Q: The target is a Dual OB-containing domain-containing protein from Bacteroidota: MEILILSKTKYGVTQACVGGICIENKQFVRLLDSQGRYQSEDTSFEIGDIWNINFTQSLHRREPHVEDVIINNQAFVKKVDTMESFIKDLNVTIWENDIMNIFDGKMLWQVNGKGYLSENTKNYPTNSVGFWISDVDLIFSNGYYIYEKNGSSKPIVYKGSEAPIHIIPKGKLIRLSLAKWWKPDGSENEERCYLQLSGWYSNKPESK

The starting binder is a nanobody, numbered sequentially: EVQLVESGGGLVQAGGSLRLSCVASGITIEDSILAWYRQPPGNERDWVATIFRSITVYADSVKGRFTVSRDNAKNTLYLQMNSLEPEDTATYYCWDYDNEIWGQGTLVTVSS

Folding the sequences together gives this model.
């Protein structure tokens, strides 16, 4: 299947999380090696690449983190320069406008504005990743993109591999993700998946 | 073709002020995301400030001392630098987000 590479983030010291989307069936994937491990930090996968990949579904998954696949083989196809248009032309689900709409409308919000899923709701989105187009500009400050609307402030931690741009204009295509299940201090019987911003996409001018 | 041309650099004493200019051609700065970066001698480029429409954001190291503005009629981005410190010594670049274009840079030297 042809996979468009959407994200590459550092994991530990020597590994990388590589996320993509299958062009044929619009399945989100996280690409594990042939032994079910995270990719090496030296992986040849780059954001905007299309690769032809044979894979099997991972047996080690917990909702909403259902994207893990084990690669059997891979071959580079091409690079996409017009990422925003390419993704929109796939007719994939894109959450639009108010941040309350992300992840199928299933996010909870702490008093400090951080978004999360609670294990206790038993009501999870279909995927742990997705696309969003914000209705406000996002301002980068101290590792977070800040969504401000109606006197409310919602910080979204940045986890992408690229250097942050300090303003993401409204209308730009954004990739969001949910961190793995984790038990915050003081939340004795509640695991949470925290909201992350993992990338944004644009169409670069041909002169580049 | 897109071009950015910085000017206004020079030698200044600590505590002094300087205004840099970045003249743009091939883009309209009114709707652009534009930034100032600086590269201290022997170091990597560091982000200084970004402007988009009425929004400005600053690195913590320059907040309160530096001000970004623009003149849309002149298609020019400005960096007003006040209370300069020796650590502000660098080559200053303007940068356009959409085209990923840098200017040639203008050197600022702050003497103690």
């Amino acid at each position: 299947m042809e996979i468009l590479i959407l994200s590459k983030t550092k994991y530990g010291v020597t590994q990388a999380c590589v996320g993509g989307i299958c062009i044929e069936n619009k399945q989100f994937v996280r690409l594990l090696d042939s032994q079910g491990r995270y990719q090496s930090e030296d992986t040849s996968f780059e954001i905007g690449d299309i690769w032809n990949i044979n894979f099997t579904q991972s047996l080690h998954r917990r909702e909403p983190h259902v994207e893990d696949v084990i690669i059997n083989n891979q071959a580079f196809v091409k690079k996409v320069d017009t990422m925003e248009s390419f993704i929109k032309d796939l007719n994939v689900t894109i959450w639009e406008n108010d941040i309350m709409n992300i992840f199928d409308g299933k996010m909870l919000w702490q008093v400090n504005g951080k978004g999360y899923l609670s294990e206790n709701t038993k009501n999870y989105p279909t995927n742990s990743v997705g696309f969003w187009i914000s209705d406000v500009d996002l301002i980068f400050s101290n590792g977070y993109y800040i969504y401000e609307k109606n006197g409310s402030s919602k910080p979204i931690v940045y986890k992408g591999s690229e250097a942050p741009i300090h303003i993401i204009p409204k209308g730009k295509l954004i990739r969001l993700s949910l961190a793995k299940w984790w038990k915050p201090d003081g939340s004795e019987n509640e695991e949470r998946c925290y909201l992350q911003l993992s990338g944004w996409y644009s169409n670069k001018p041909e002169s580049k | 073709e897109v071009q950015l041309v910085e000017s206004g650099g020079g030698l200044v004493q600590a505590g002094g002020s300087l205004r840099l200019s970045c003249v743009a051609s091939g883009i309209t700065i009114e709707d652009s995301i534009l930034a100032w970066y600086r590269q201290p001698p022997g170091n990597e480029r560091d982000w200084v400030a970004t402007i988009f429409r009425s929004i400005t954001v600053y690195a913590d190291s320059v907040k309160g001392r530096f001000t970004v503005s623009r003149d849309n009629a002149k298609n020019t981005l400005y960096l007003q630098m006040n209370s300069l410190e020796p650590e502000d010594t660098a080559t200053y670049y303007c940068w356009d987000y959409d085209n990923e274009i840098w200017g040639q840079g203008t050197l600022v030297t702050v003497s103690s």

A: Every structure and effect described here is computed by prediction, not measured.

Q: Binder Glu100, in CDR3, has no assignable contacts because the starting pose is uncertain. How does p.Glu100Ser change binding?

A: It boosts predicted binding and becomes the running best. Ser100 rests against target Ser207, with a backbone hydrogen bond. Removing a negative charge may help near the target's acidic residues.

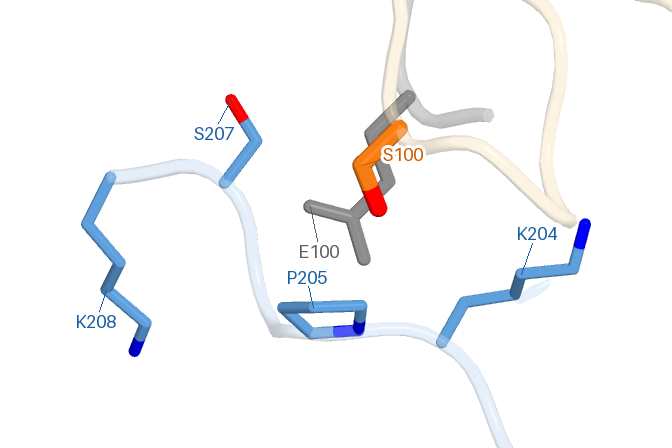
p.Glu100Ser near target Lys204, Pro205, Ser207 and Lys208, with the old side chain gray, the new orange and the target blue. Throughout, dashed lines are the polar contacts of just the one model drawn; the discussion ignores those that don't recur across predictions.

Q: Val57, in CDR2, grazes target Ile139, His166 and Ile167. How does p.Val57Leu compare with the running best?

A: It probably underperforms, and no reliable pose emerges. The longer leucine may fit this patch poorly.

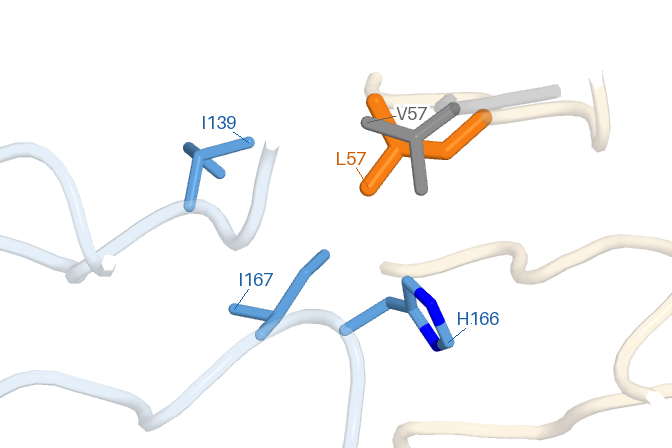
p.Val57Leu near target Ile139, His166 and Ile167.

Q: Asn99, in CDR3, brushes target Lys204. What does p.Asn99Tyr do to recognition?

A: Predicted recognition looks essentially the same, so it is not kept. Tyr99 lies against target Pro205, but binder Trp47 loses its hydrogen bond to target His166, perhaps offsetting that gain.

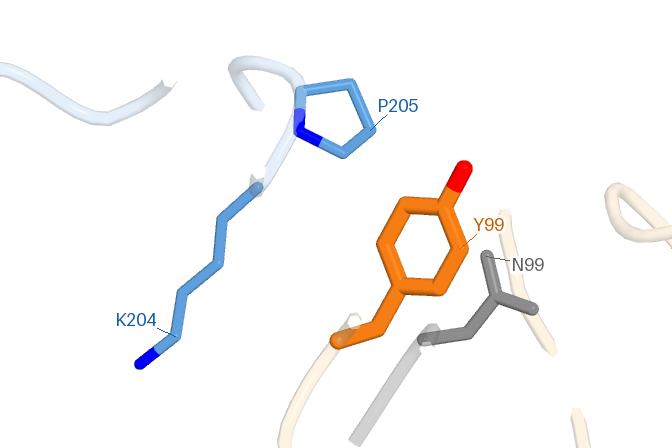
p.Asn99Tyr near target Lys204 and Pro205.

Q: In CDR3, Tyr97 contacts target Ile165 and Trp200, hydrogen-bonding to the latter, while Asp98 meets target Lys204. Does p.Tyr97Phe + p.Asp98Lys affect binding?

A: It seems to: predicted binding weakens greatly, leaving no dependable pose. Phenylalanine lacks the hydroxyl, and lysine may repel target Lys204, but their effects cannot be separated.

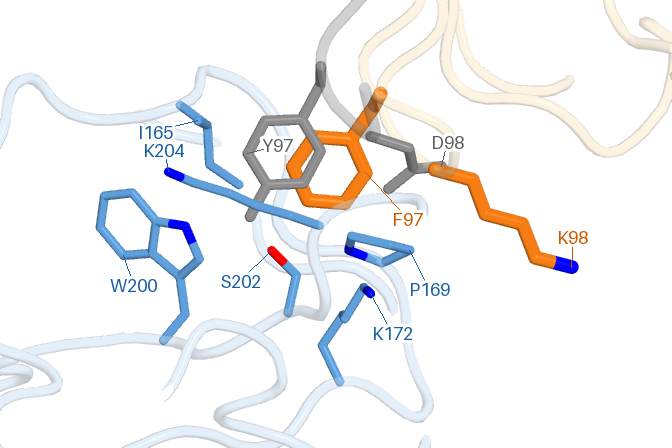
p.Tyr97Phe + p.Asp98Lys near target Ile165, Lys172, Trp200 and Lys204.

Q: Asn99 skims target Lys204, and Ser100 holds target Ser207. Is p.Asn99Tyr + p.Ser100Arg good or bad news?

A: Good news in the prediction, and both are kept. Tyr99 lies against target Lys204 and Pro205. Arg100 retains the backbone bond, touches target Glu206 and forms a salt bridge with target Glu162. Binder Ile33 gains contact with target Ile165 and binder Asp98 pairs with target Lys204, while binder Tyr97 loses its bond to target Trp200. Tyrosine alone was neutral, which points to arginine's charge, though the two may cooperate.

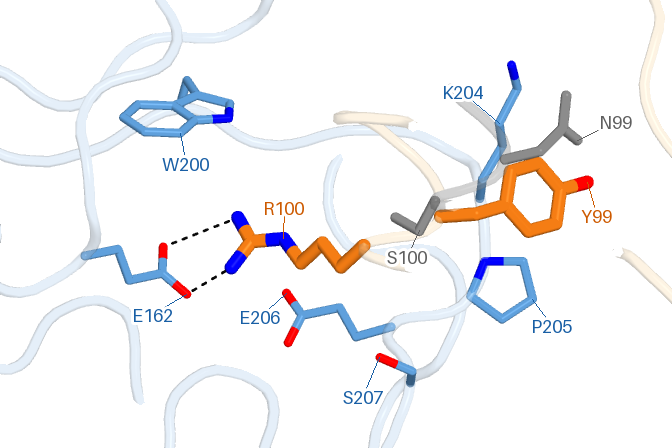
p.Asn99Tyr + p.Ser100Arg near target Glu162, Lys204, Pro205, Glu206 and Ser207.

Q: Phe52, in CDR2, sits against target Ile167 and Pro169. How does p.Phe52His change binding?

A: It erodes predicted binding and is dropped. Histidine keeps both contacts, but binder Ile33 leaves target Ile165, which may account for the decline.

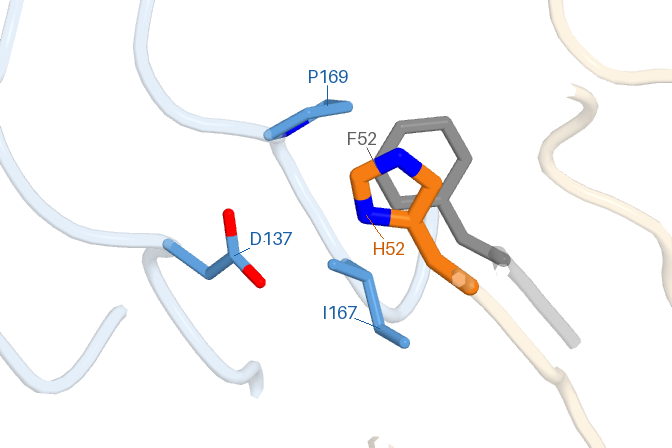
p.Phe52His near target Asp137, Ile167 and Pro169.

Q: Tyr97 now touches target Ile165 and hydrogen-bonds to target His166. How does p.Tyr97Gly compare?

A: It probably outperforms the running best, and replaces it. Gly97 only grazes target Trp200, but binder Trp95 now meets target Ile165, and binder Arg100 hydrogen-bonds to that target tryptophan's backbone. Binder Asp98 loses its salt bridge with target Lys204. Removing the ring may let its neighbours settle closer.

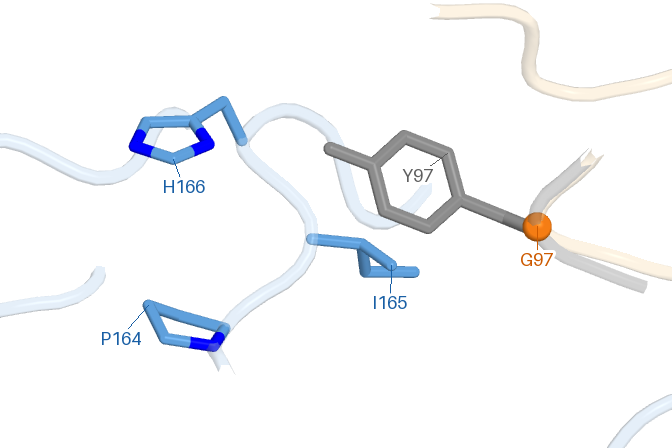
p.Tyr97Gly near target Pro164, Ile165 and His166.

Q: Tyr99 leans on target Lys204 and Pro205. What does p.Tyr99Asp do to recognition?

A: Predicted recognition suffers badly. Asp99 touches target Lys204 and forms a salt bridge with it, but binder Asp98 loses its contact there. The adjacent acids may compete for one lysine.

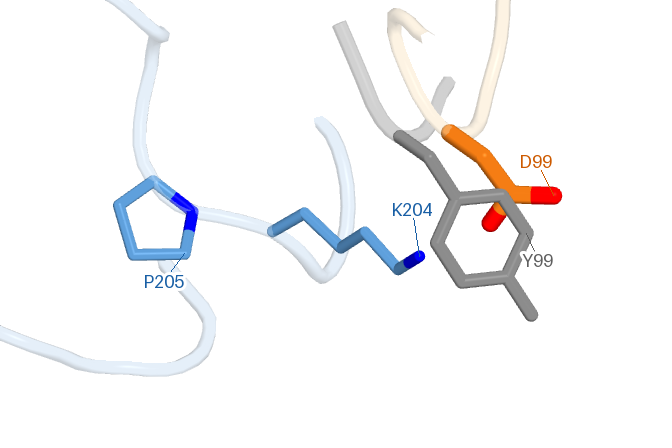
p.Tyr99Asp near target Lys204 and Pro205.

Q: Asp98 has a salt bridge with target Lys172, a backbone hydrogen bond to target Ser202 and contact with target Lys204. Does p.Asp98Phe affect binding?

A: Yes, modelled binding weakens sharply. Phe98 keeps the backbone bond and presses on target Pro169, Lys172 and Ser202, while binder Ile33 reaches target Ile167. Extra packing apparently cannot replace the charge pair.

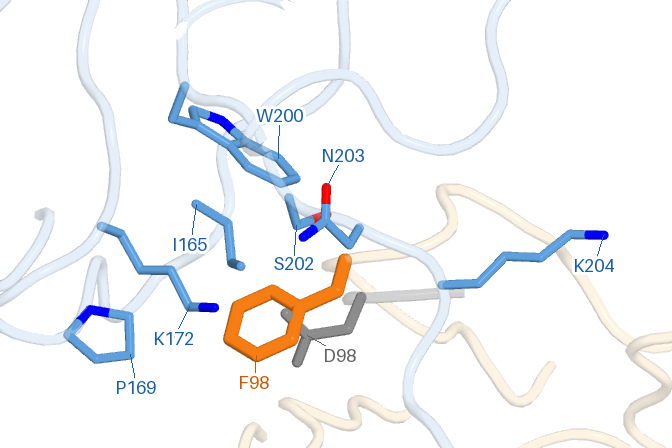
p.Asp98Phe near target Pro169, Lys172, Ser202 and Lys204.

Q: Gly97 just reaches target Trp200. Is p.Gly97Lys good or bad news?

A: Very bad news for predicted binding, with no trustworthy pose. Tyrosine was tolerated here, so burying a charge beside hydrophobic residues may matter more than bulk.

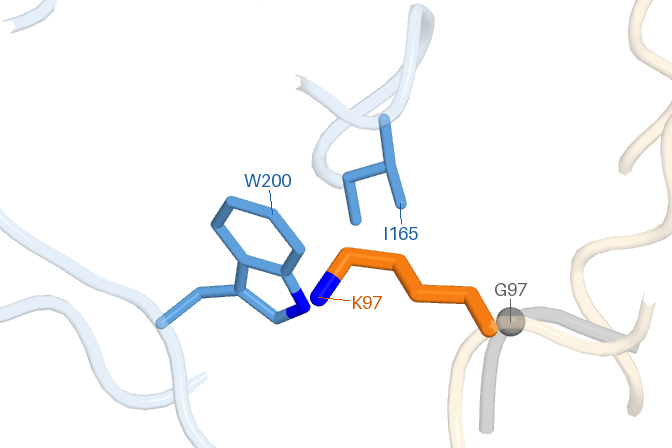
p.Gly97Lys laid onto the earlier design's pose, near target Ile165 and Trp200.

Q: Thr50, in CDR2, rests on target Ile167. How does p.Thr50Lys change binding?

A: It severely erodes predicted binding, and the pose becomes uncertain. A long, charged side chain probably suits this hydrophobic contact poorly.

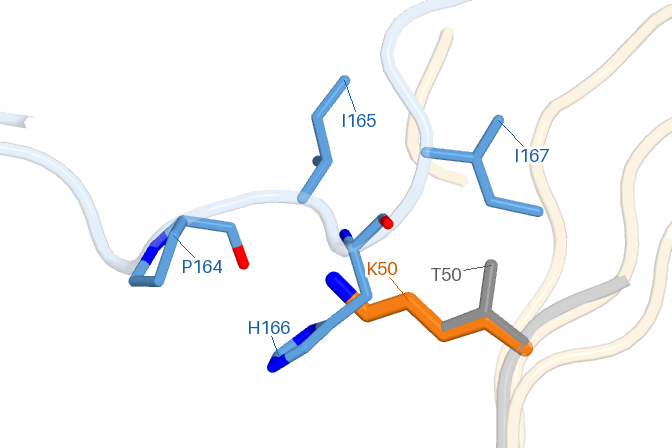
p.Thr50Lys laid onto the earlier design's pose, near target Ile165, His166 and Ile167.

Q: Tyr99 still contacts target Lys204 and Pro205. How does p.Tyr99Glu compare?

A: It probably underperforms the running best. Glu99 forms a salt bridge with target Lys204, and binder Arg100 gains interactions with target Ser202, Pro205 and Ser207. Yet binder Asp98 again loses its packing on that lysine. Glutamate costs less than aspartate, perhaps because its length separates the neighbouring charges.

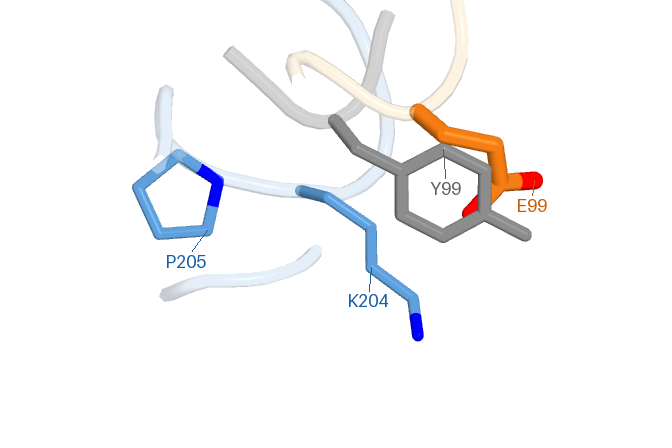
p.Tyr99Glu near target Lys204 and Pro205.

Q: Asp98 engages target Lys172, Ser202 and Lys204. What does p.Asp98Tyr do to recognition?

A: Computed recognition suffers greatly. Tyr98 lies against target Lys172 and Pro205, without the salt bridge or backbone bond. As with phenylalanine, the missing negative charge is the likely cause.

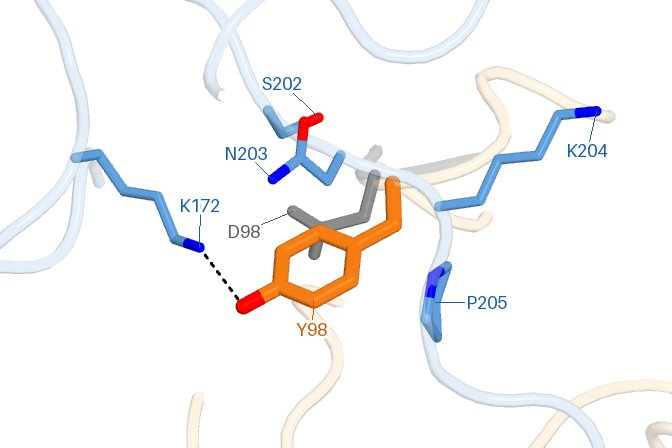
p.Asp98Tyr near target Lys172, Ser202, Lys204 and Pro205.

Q: Asp31, in CDR1, makes faint contact with target Lys204. Does p.Asp31Thr affect binding?

A: It doesn't appear to in the prediction, and is not kept. Thr31 has no lasting target contact, and binder Trp47 loses its hydrogen bond to target His166. The position seems peripheral.

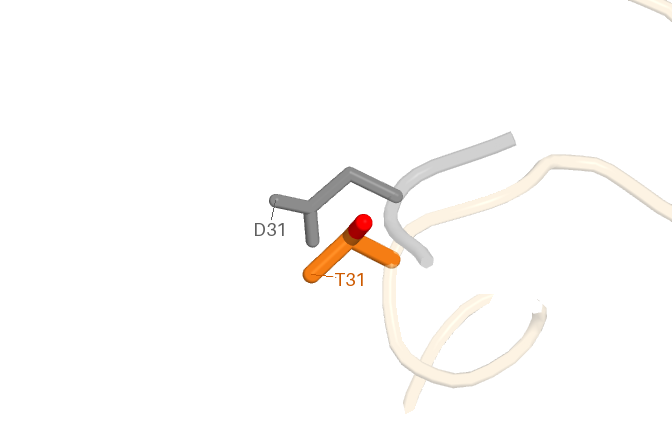
p.Asp31Thr, with no target residue close enough to draw.

Q: Is p.Asp31Gln, at that same light contact with target Lys204, good or bad news?

A: Neither, as predicted, so aspartate stays. Gln31 makes no consistent contact, and binder Tyr99 slips off target Pro205. The charge at 31 looks dispensable.

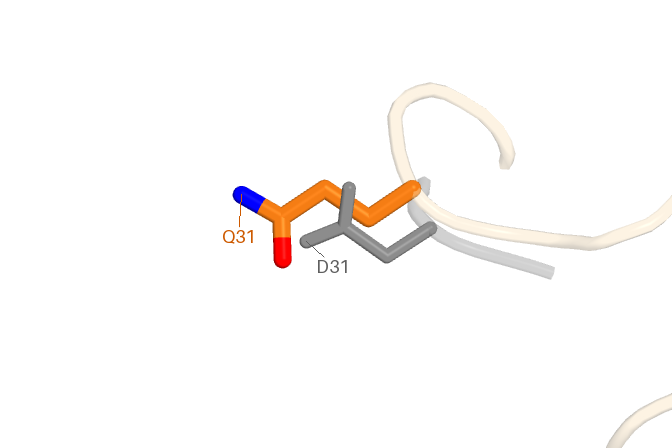
p.Asp31Gln, with no target residue close enough to draw.

Q: Ile101, in CDR3, sits against target Ser207. How does p.Ile101Asn change binding?

A: It erodes predicted binding heavily. Asn101 has no stable target contact. Isoleucine's hydrophobic bulk may both supply packing and support the loop's shape.

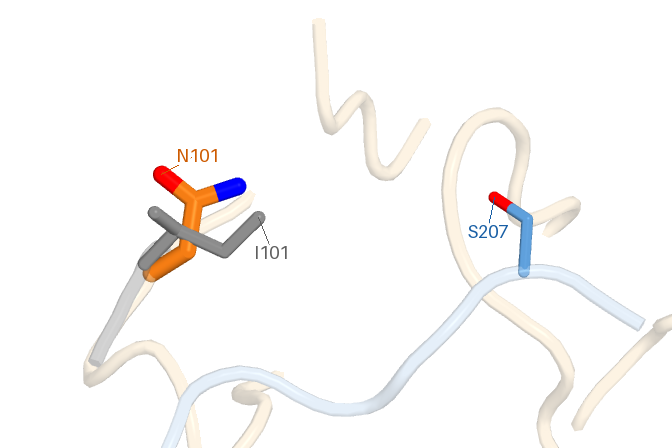
p.Ile101Asn near target Ser207.

Q: Phe52 still rests on target Ile167 and Pro169. With Gly97 now in the binder, how does p.Phe52His compare?

A: It probably outperforms the running best, and is kept. His52 holds the same contacts, while binder Trp47 loses its hydrogen bond to target His166. The contacts don't explain the gain. The same replacement hurt alongside Tyr97, so its effect may depend on the rest of the binder.

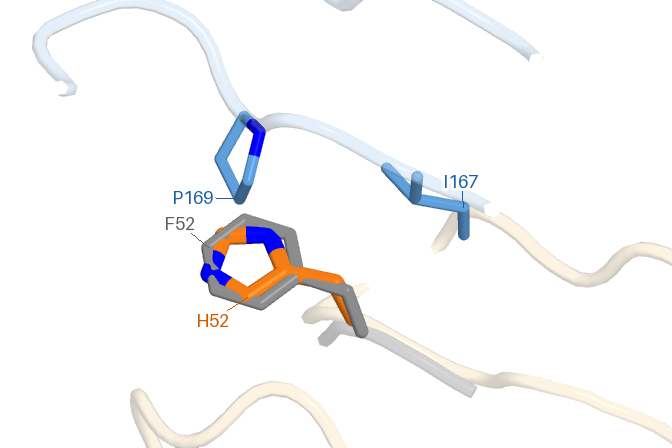
p.Phe52His near target Ile167 and Pro169.

Q: In CDR2, Ile55 contacts target Ile167, and Val57 contacts target Ile139 and Ile167. What does p.Ile55Leu + p.Val57Ala do to recognition?

A: Predicted recognition suffers severely. Leu55 spreads across target Asp137, Ile139 and Ile167, Ala57 retains only target Ile167, and binder His52 loses that contact. The hydrophobic cluster may be disturbed, but neither replacement can be blamed alone.

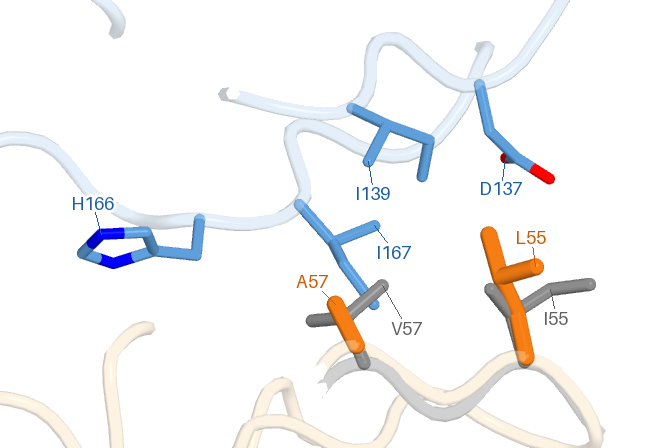
p.Ile55Leu + p.Val57Ala near target Asp137, Ile139, His166 and Ile167.

Q: Which design is best overall?

A: The one carrying p.Phe52His + p.Tyr97Gly + p.Asn99Tyr + p.Glu100Arg, predicted to bind far better than the start, with a confidently modelled interface: EVQLVESGGGLVQAGGSLRLSCVASGITIEDSILAWYRQPPGNERDWVATIHRSITVYADSVKGRFTVSRDNAKNTLYLQMNSLEPEDTATYYCWDGDYRIWGQGTLVTVSS

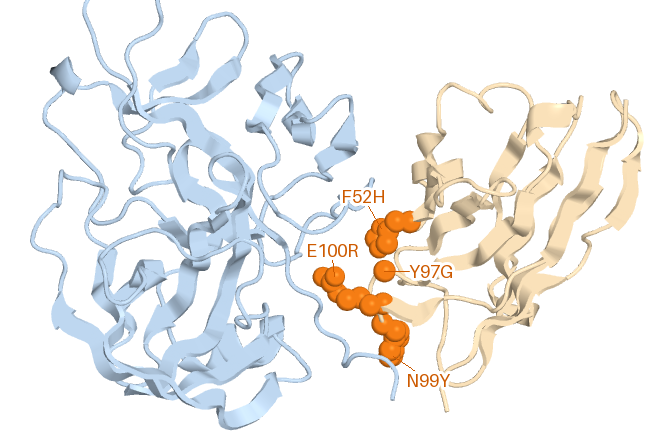
The final complex, with the target pale blue, the binder pale orange and side chains differing from the start as orange spheres.

Q: What does this target want from a binder?

A: The predictions favor close packing on a largely hydrophobic patch, plus well-placed charges. Binder Thr50, His52, Ile55 and Val57 surround target Ile167, with Val57 also reaching target Ile139. Binder Ile33 and His52 cover target Pro169, binder Trp47 meets target His166, and binder Trp95 meets target Ile165.

In the binder's CDR3, they favor glycine at 97, aspartate at 98 for target Lys172, an uncharged residue such as tyrosine at 99 against target Lys204, arginine at 100 for target Glu162 and Trp200, and hydrophobic isoleucine at 101 against target Ser207. Histidine at binder position 52 helps only in the Gly97 background, while position 31 is tolerant.

They disfavor lysine at binder positions 50 and 97, leucine at 57, aromatics at 98, asparagine at 101, and acids at 99, even when those form a salt bridge.